Designing a nanobody against translation initiation factor 2 subunit alpha

An arginine on a loop of the target meets both the first and second binding loops (CDR1 and CDR2) of the starting nanobody. The target is the S1 motif domain of translation initiation factor 2 subunit alpha from Aeropyrum pernix. All structures and outcomes here are computed predictions, plausible but unverified by experiment.

Target: GEIVVGTVQEVHDYGAYLILDEYGGVRAFLPWSEIASRAVRNIHAVLKPRQKVVVKVIRVYKKRGQVDVSLK

Starting binder: QVQLVESGGGLVQAGGSLRLSCAASGRTSSILGMGWFRQAQGKEREFVATIDWDDGNTYYTNSVKGRFTISRDDATNTVYLQMNSLKPEDTAIYYCAAGRNLYPSLVTNRKIYHYWGQGTQVTVSS

Numbering is sequential along each chain, not by an antibody scheme. That arginine is the target's Arg64, while the binder's CDR3 lies across the target's Tyr14, Tyr17 and Phe29. Each variant edits the best binder so far, called the template.

1. Do Asp55Glu, Leu106Val and Asn109Leu give the target a stronger partner? Asp55 forms a salt bridge with the target's Arg59, Leu106 rests on its Tyr14 and Phe29, and Asn109 grazes Tyr14. No, a much weaker one is predicted. No reliable pose emerges; the shorter valine may fall short of the rings.

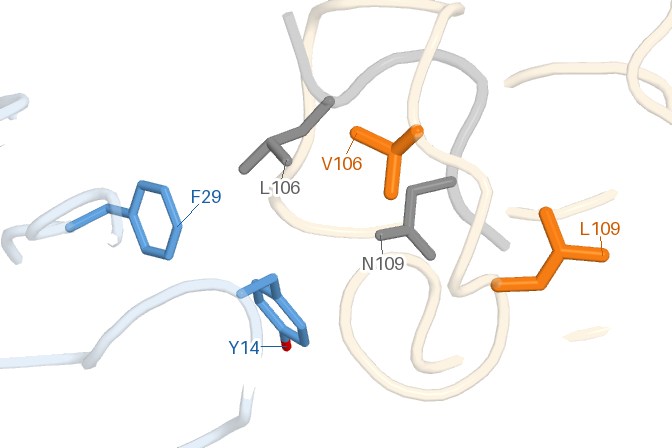
Leu106Val and Asn109Leu are overlaid on the template's pose near Tyr14 and Phe29, with old side chains gray, new ones orange and target residues blue. Each close-up shows one of several predicted models, with close polar atoms joined by dashes; the text counts only contacts that most of the models share.

2. Do Ile31Asp, Trp53Val and Asn101Val loosen the binder's hold? Ile31's backbone and Trp53's ring meet the target's Arg64, while Asn101 hydrogen-bonds to its Tyr17 and touches Phe29. Yes, the modelled hold is greatly reduced. The placement is uncertain, though valine's inability to make Asn101's bond may contribute.

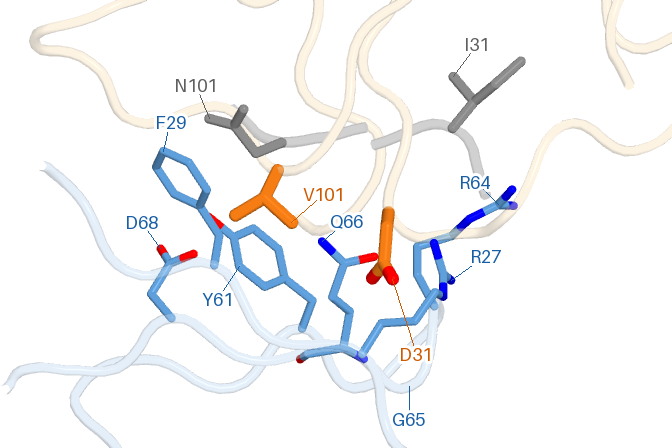
Asn101Val and Ile31Asp are overlaid on the template's pose near the target's Phe29 and Arg64.

3. Are Thr28Val, Leu32Trp and Arg100Gln deleterious? Thr28's backbone bonds to the target's Arg64, and Leu32 sits against its Tyr61, Arg64 and Gln66. Arg100 pairs with the target's Glu10, lies on Tyr17 and bonds to Gln66 through its backbone. Yes, severely so in the prediction, which finds no convincing pose. Glutamine lacks the charge for a salt bridge, and tryptophan may be too bulky.

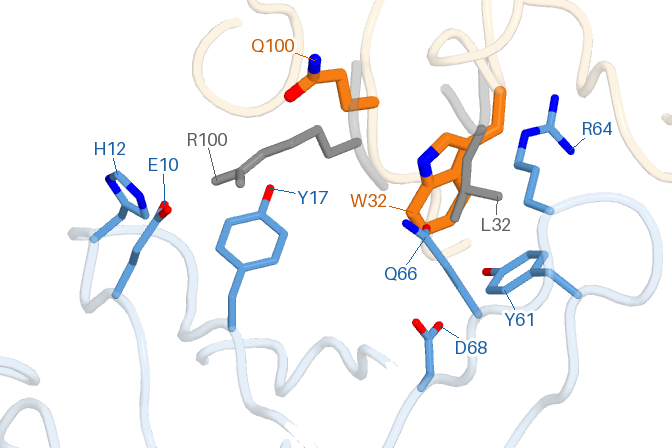
Leu32Trp and Arg100Gln appear with the target's Glu10, Tyr17, Tyr61 and Arg64.

4. Do Asn57Ser, Leu102Phe and Thr108Ser make a stronger partner? Of these, only Leu102 reaches the target, brushing Arg59 and Tyr61. No, the computed partner is far weaker and has no settled position. Such sparse contacts do not explain the loss.

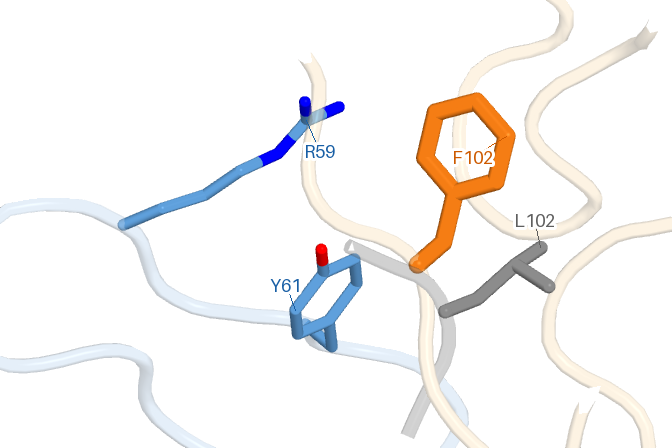
Leu102Phe appears with the target's Arg59 and Tyr61.

5. Do Ser30Asn, Asp54Leu and Tyr103Lys reduce the hold? Ser30 skims the target's Arg27 and Gln66, and Asp54 lies against its Tyr61 and Lys63, hydrogen-bonding to that loop's backbone. Tyr103 covers the target's Phe29, Pro31 and Asp68 and bonds to Glu34. Yes, the expected hold drops sharply, without a dependable pose. Losing either the aspartate's oxygens or the tyrosine's ring could be responsible.

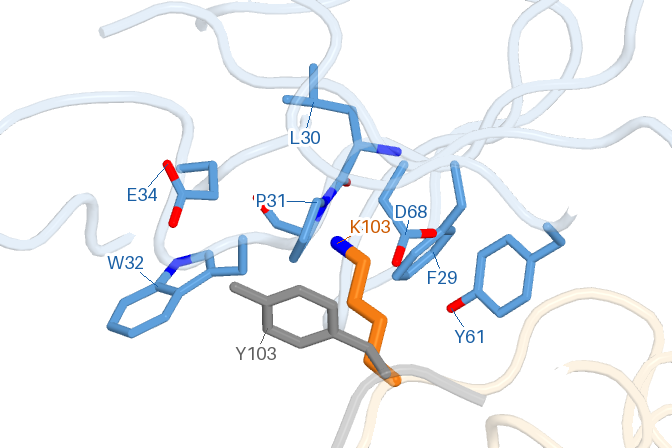
Tyr103Lys is overlaid on the template's pose near the target's Phe29, Pro31, Glu34 and Asp68.

6. Is Leu32Met deleterious? Leu32, in CDR1, nestles against the target's Tyr61, Arg64 and Gln66. No, it is predicted to be advantageous, and this variant becomes the template. Methionine keeps the same neighbours, and its flexible, unbranched chain may fit them better. Elsewhere, the binder's Asp54 gains contact with Arg64, while its Asp54 and Lys111 lose backbone hydrogen bonds to the target's Lys63 and Tyr14, respectively.

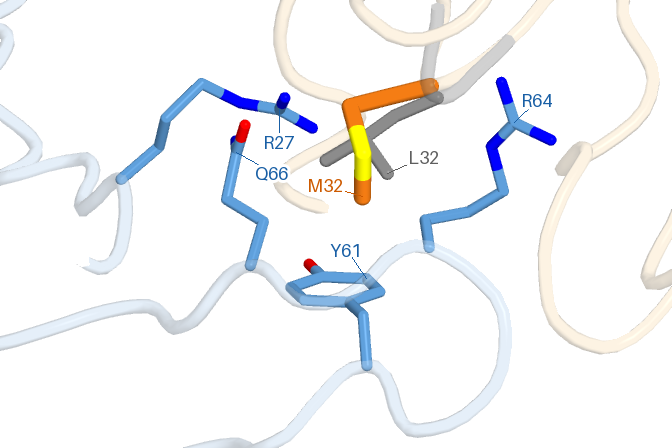
Leu32Met appears with the target's Tyr61, Arg64 and Gln66.

7. Does the target gain a stronger partner from Asp54Asn, Arg100Asn and Asn101Arg? Asp54 now bonds to the backbone of the target's Lys63 and Arg64, while Arg100 and Asn101 engage its Glu10, Tyr17 and Phe29. No, a far weaker one is expected. No clear pose forms, so an arginine moved one place along apparently cannot compensate for what these edits remove.

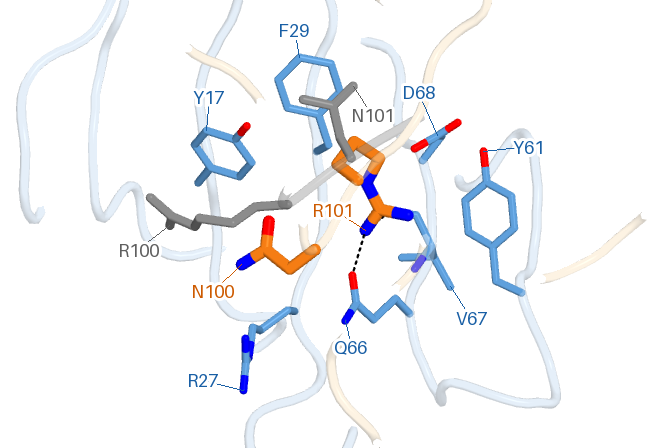
Asn101Arg and Arg100Asn appear with the target's Tyr17, Phe29 and Gln66.

8. Does Arg100Asn alone loosen the hold? Arg100 stretches along the target's Tyr17 and pairs with its Glu10. Yes, the modelled hold is much reduced, and the pose becomes uncertain. Short, neutral asparagine probably replaces neither the salt bridge nor the packing.

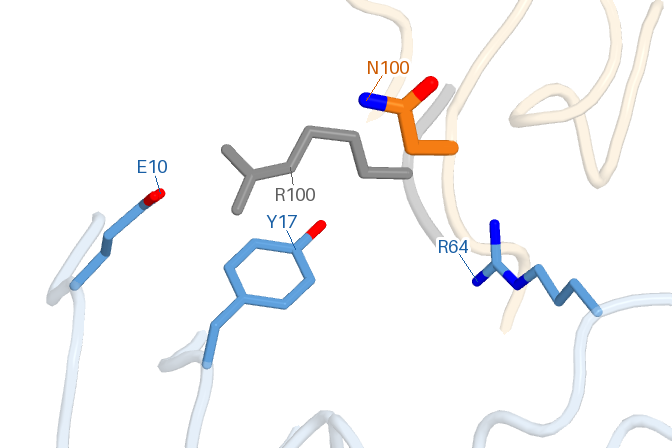
Arg100Asn appears with the target's Glu10 and Tyr17.

9. Are Trp53Leu, Lys111Glu and His114Asp harmful to binding? Trp53 leans on the target's Arg64, Lys111 pairs with its Asp13 and touches Tyr14, and His114 has no steady contact in this template. No, together they are predicted to help, and all are carried forward. Leu53 still meets Arg64, Glu111 keeps Tyr14 but loses the salt bridge, and Asp114 grazes Tyr14 and Tyr17. Added negative charge may suit a site rich in arginine and lysine, but no edit can be credited individually.

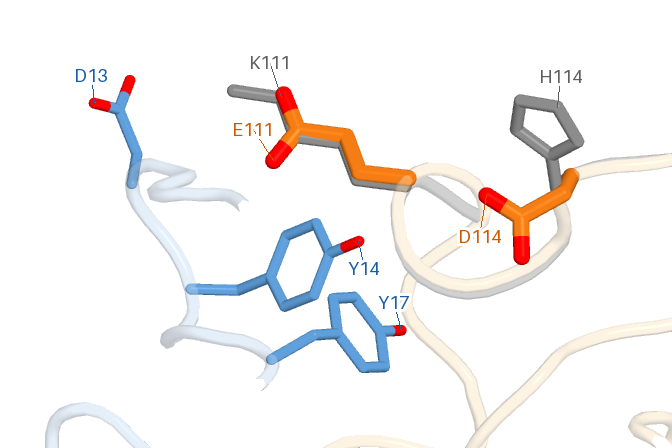
Lys111Glu and His114Asp appear with the target's Asp13, Tyr14 and Tyr17.

10. Do Asp52Gly, Asn57Ser and Leu102Phe yield a stronger partner? Asp52 and Leu102 only brush the target's Tyr61, and Asn57 has no lasting contact. Yes, a stronger partner is computed, and it becomes the template. Gly52 and Ser57 make no steady contact, and Phe102 still just brushes Tyr61. The binder's Asn101 and Pro104 gain packing against the target's Tyr17 and Arg59, respectively, while its Asp55 loses Arg59 and its Leu106 loses Tyr14. The loops may be resettling. Asn57Ser and Leu102Phe also appeared in variant 4, so their effect seems to depend on context.

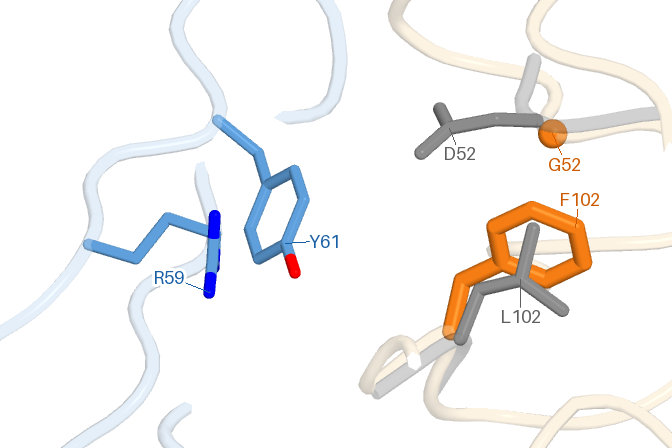
Leu102Phe and Asp52Gly appear with the target's Arg59 and Tyr61.

11. Do Met32Ile, Leu53Trp and Asn101Pro weaken the hold? Met32 and Leu53 both touch the target's Arg64, and Asn101 bonds to its Tyr17. Yes, greatly, by prediction, with no trustworthy pose. Tryptophan was accommodated earlier, so suspicion falls more on branched isoleucine, or on proline, which constrains the backbone and cannot make that bond.

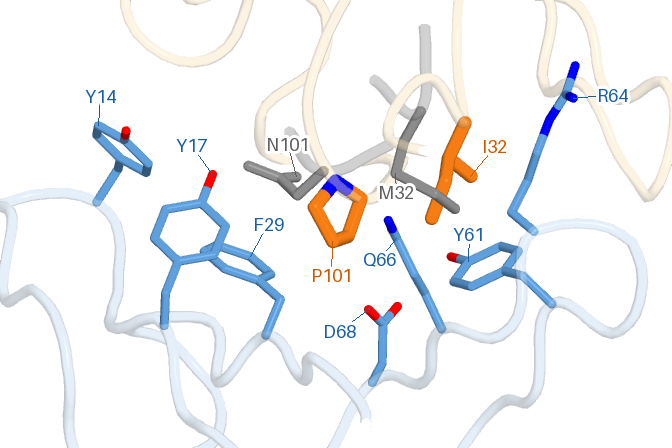
Met32Ile and Asn101Pro appear with the target's Tyr17, Phe29, Tyr61 and Arg64.

12. Is Tyr103Ile deleterious? Tyr103 spreads over the target's Phe29, Pro31 and Asp68 and hydrogen-bonds to Glu34. Yes, it is expected to be highly deleterious, leaving the binder without a clear placement. Isoleucine, like lysine earlier, lacks the flat ring and hydroxyl that this patch seems to need.

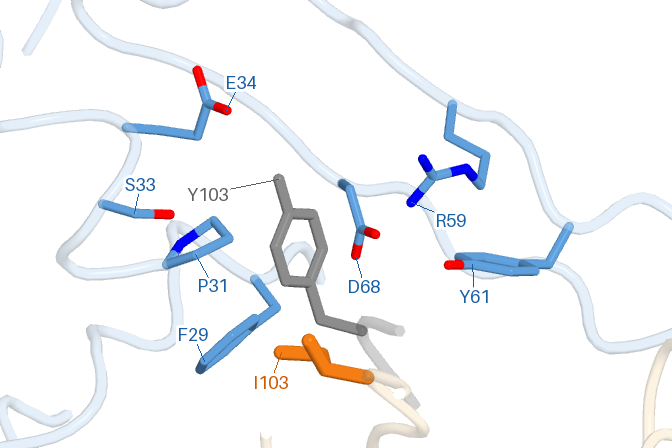
Tyr103Ile appears with the target's Phe29, Pro31, Glu34 and Asp68.

13. Do Thr28Phe, Arg100Tyr and Leu106Phe offer a stronger partner? Thr28's backbone meets the target's Arg64, Arg100 pairs with its Glu10, and Leu106 rests on its Phe29. No, the modelled partner is far weaker and its pose unresolved. The rings may crowd the interface, and tyrosine cannot supply the positive charge.

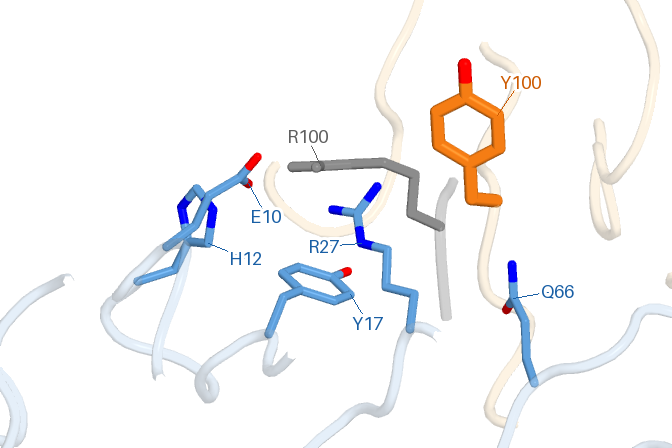
Arg100Tyr appears with the target's Glu10, His12 and Tyr17.

14. Does Arg100Ser reduce the hold? Arg100 still engages the target's Glu10, Tyr17 and Gln66. Yes, the predicted hold falls steeply, and no firm pose remains. Every replacement tried here is uncharged, which points to the salt bridge, although arginine's reach may matter too.

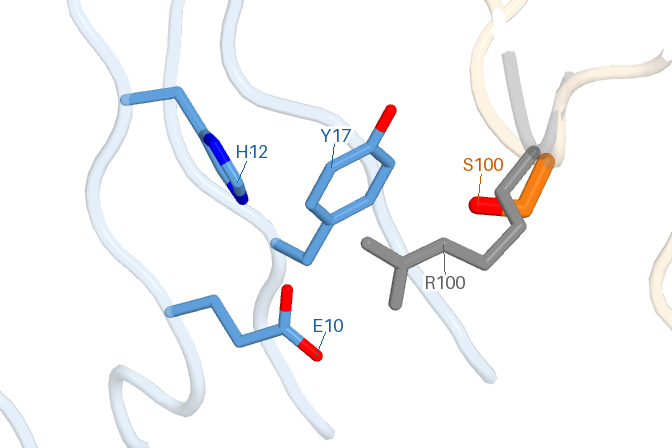
Arg100Ser is overlaid on the template's pose near the target's Glu10, His12 and Tyr17.

15. Are Ser29Ala, Leu53Ser and Asp54Leu detrimental? Ser29 skims the target's Arg27 and Arg64, Leu53 presses on Arg64, and Asp54 bonds to that loop's backbone. Yes, markedly so in the computation, which cannot place the binder reliably. Serine offers little packing surface, and leucine's side chain cannot accept hydrogen bonds.

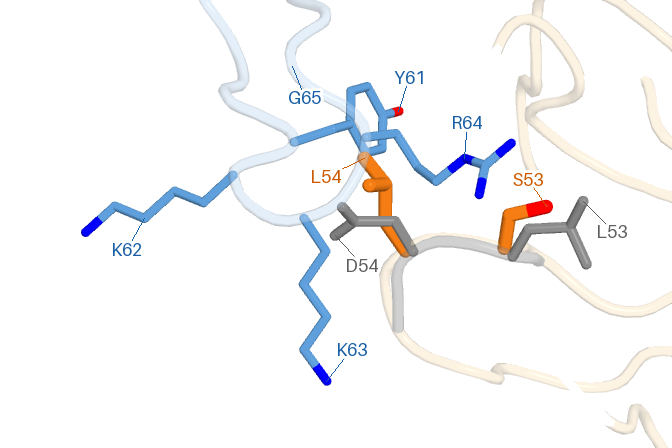
Asp54Leu and Leu53Ser are overlaid on the template's pose near the target's Tyr61, Lys63 and Arg64.

16. Do Ser30Arg, Met32Leu and Asn101His give the target a stronger partner? Ser30 touches the target's Arg27, Met32 its Tyr61, Arg64 and Gln66, and Asn101 its Tyr17 and Phe29. No, a much weaker one is predicted. Arg30 puts positive charge beside Arg27, and His101 keeps the packing but loses the hydrogen bond to Tyr17. Leu32 keeps its neighbours but undoes an earlier gain, and the binder's Asp54 stops packing against Arg64. Each could contribute.

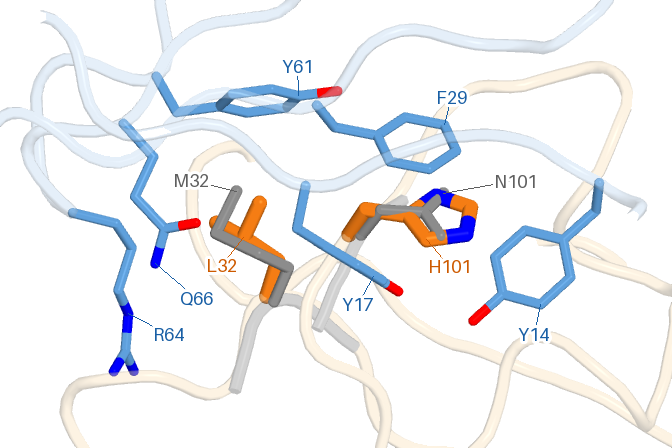
Asn101His and Met32Leu appear with the target's Tyr17, Phe29, Tyr61 and Arg64.

17. Does Leu53Ile loosen the hold? Leu53, in CDR2, lies against the target's Arg64. No, the expected hold is about the same, so the template keeps leucine. Isoleucine makes the same contact, probably because it is similarly sized and nonpolar. The binder's Ser29 gains a backbone bond to Arg64 and its Leu106 regains the target's Tyr14, while its Pro104 loses Arg59.

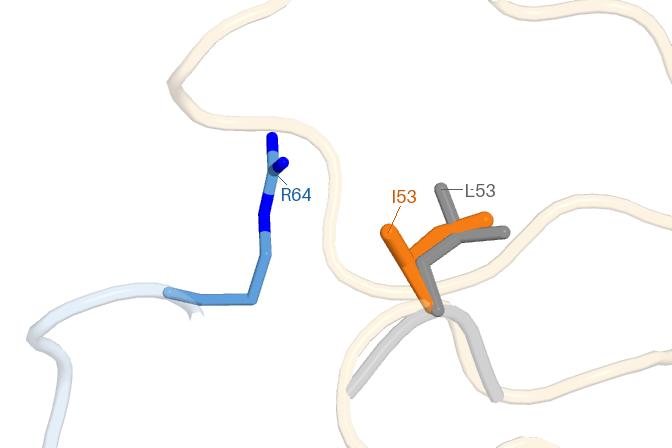
Leu53Ile appears with the target's Arg64.

18. Are Ser29Leu, Ile31Val and Asp54Asn deleterious? Ser29 grazes the target's Arg27 and Arg64, Ile31's backbone bonds to Arg64, and Asp54 bonds to the backbone of Lys63 and Arg64. Yes, they are predicted to be very damaging, with no credible pose. Neutral asparagine may suit this positively charged loop less well, though the CDR1 edits could share responsibility.

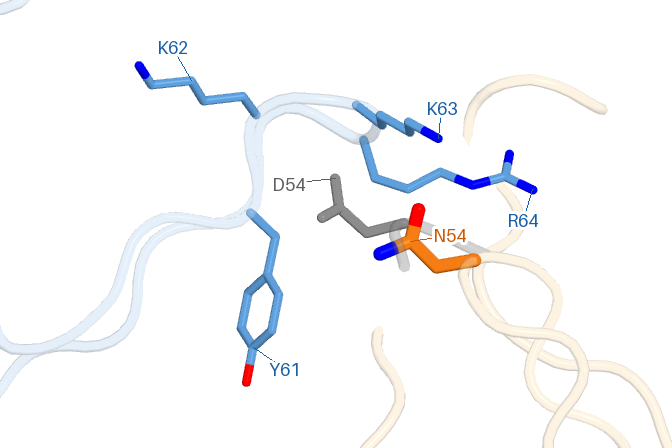
Asp54Asn appears with the target's Tyr61, Lys62, Lys63 and Arg64.

The best design is variant 10, which carries Leu32Met, Asp52Gly, Trp53Leu, Asn57Ser, Leu102Phe, Lys111Glu and His114Asp. It is predicted to bind far better than the start, with a confidently modelled interface.

Final binder: QVQLVESGGGLVQAGGSLRLSCAASGRTSSIMGMGWFRQAQGKEREFVATIGLDDGSTYYTNSVKGRFTISRDDATNTVYLQMNSLKPEDTAIYYCAAGRNFYPSLVTNREIYDYWGQGTQVTVSS

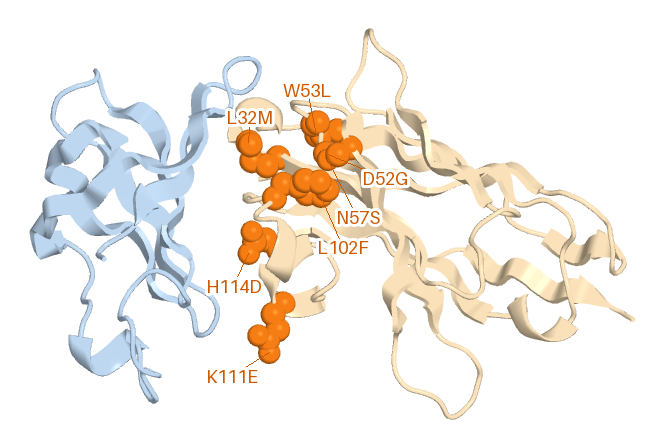
The final complex shows the target in pale blue, the binder in pale orange and side chains that differ from the start as orange spheres.

What does this target want? The predictions most clearly favor two CDR3 residues: Arg100, long and positive, for the target's Glu10 and Tyr17, and Tyr103, a ring with a hydroxyl, for its Phe29, Pro31 and Glu34. Around the target's Arg64, they favor flexible methionine at binder position 32 and leucine or isoleucine at 53, supported by backbone bonds from Thr28 and Ile31.

Asp54, bonding to the target's loop backbone, and Asn101, bonding to its Tyr17, also look worth keeping, although neither was changed alone. The binder's Pro104, Leu106, Glu111 and Ile112 add packing against the target's Arg59, Phe29 and Tyr14, while the starting salt bridges to Arg59 and Asp13 appear dispensable. The predictions discourage uncharged residues at binder position 100, losing the tyrosine at 103 and, more tentatively, placing positive charge beside the target's Arg27.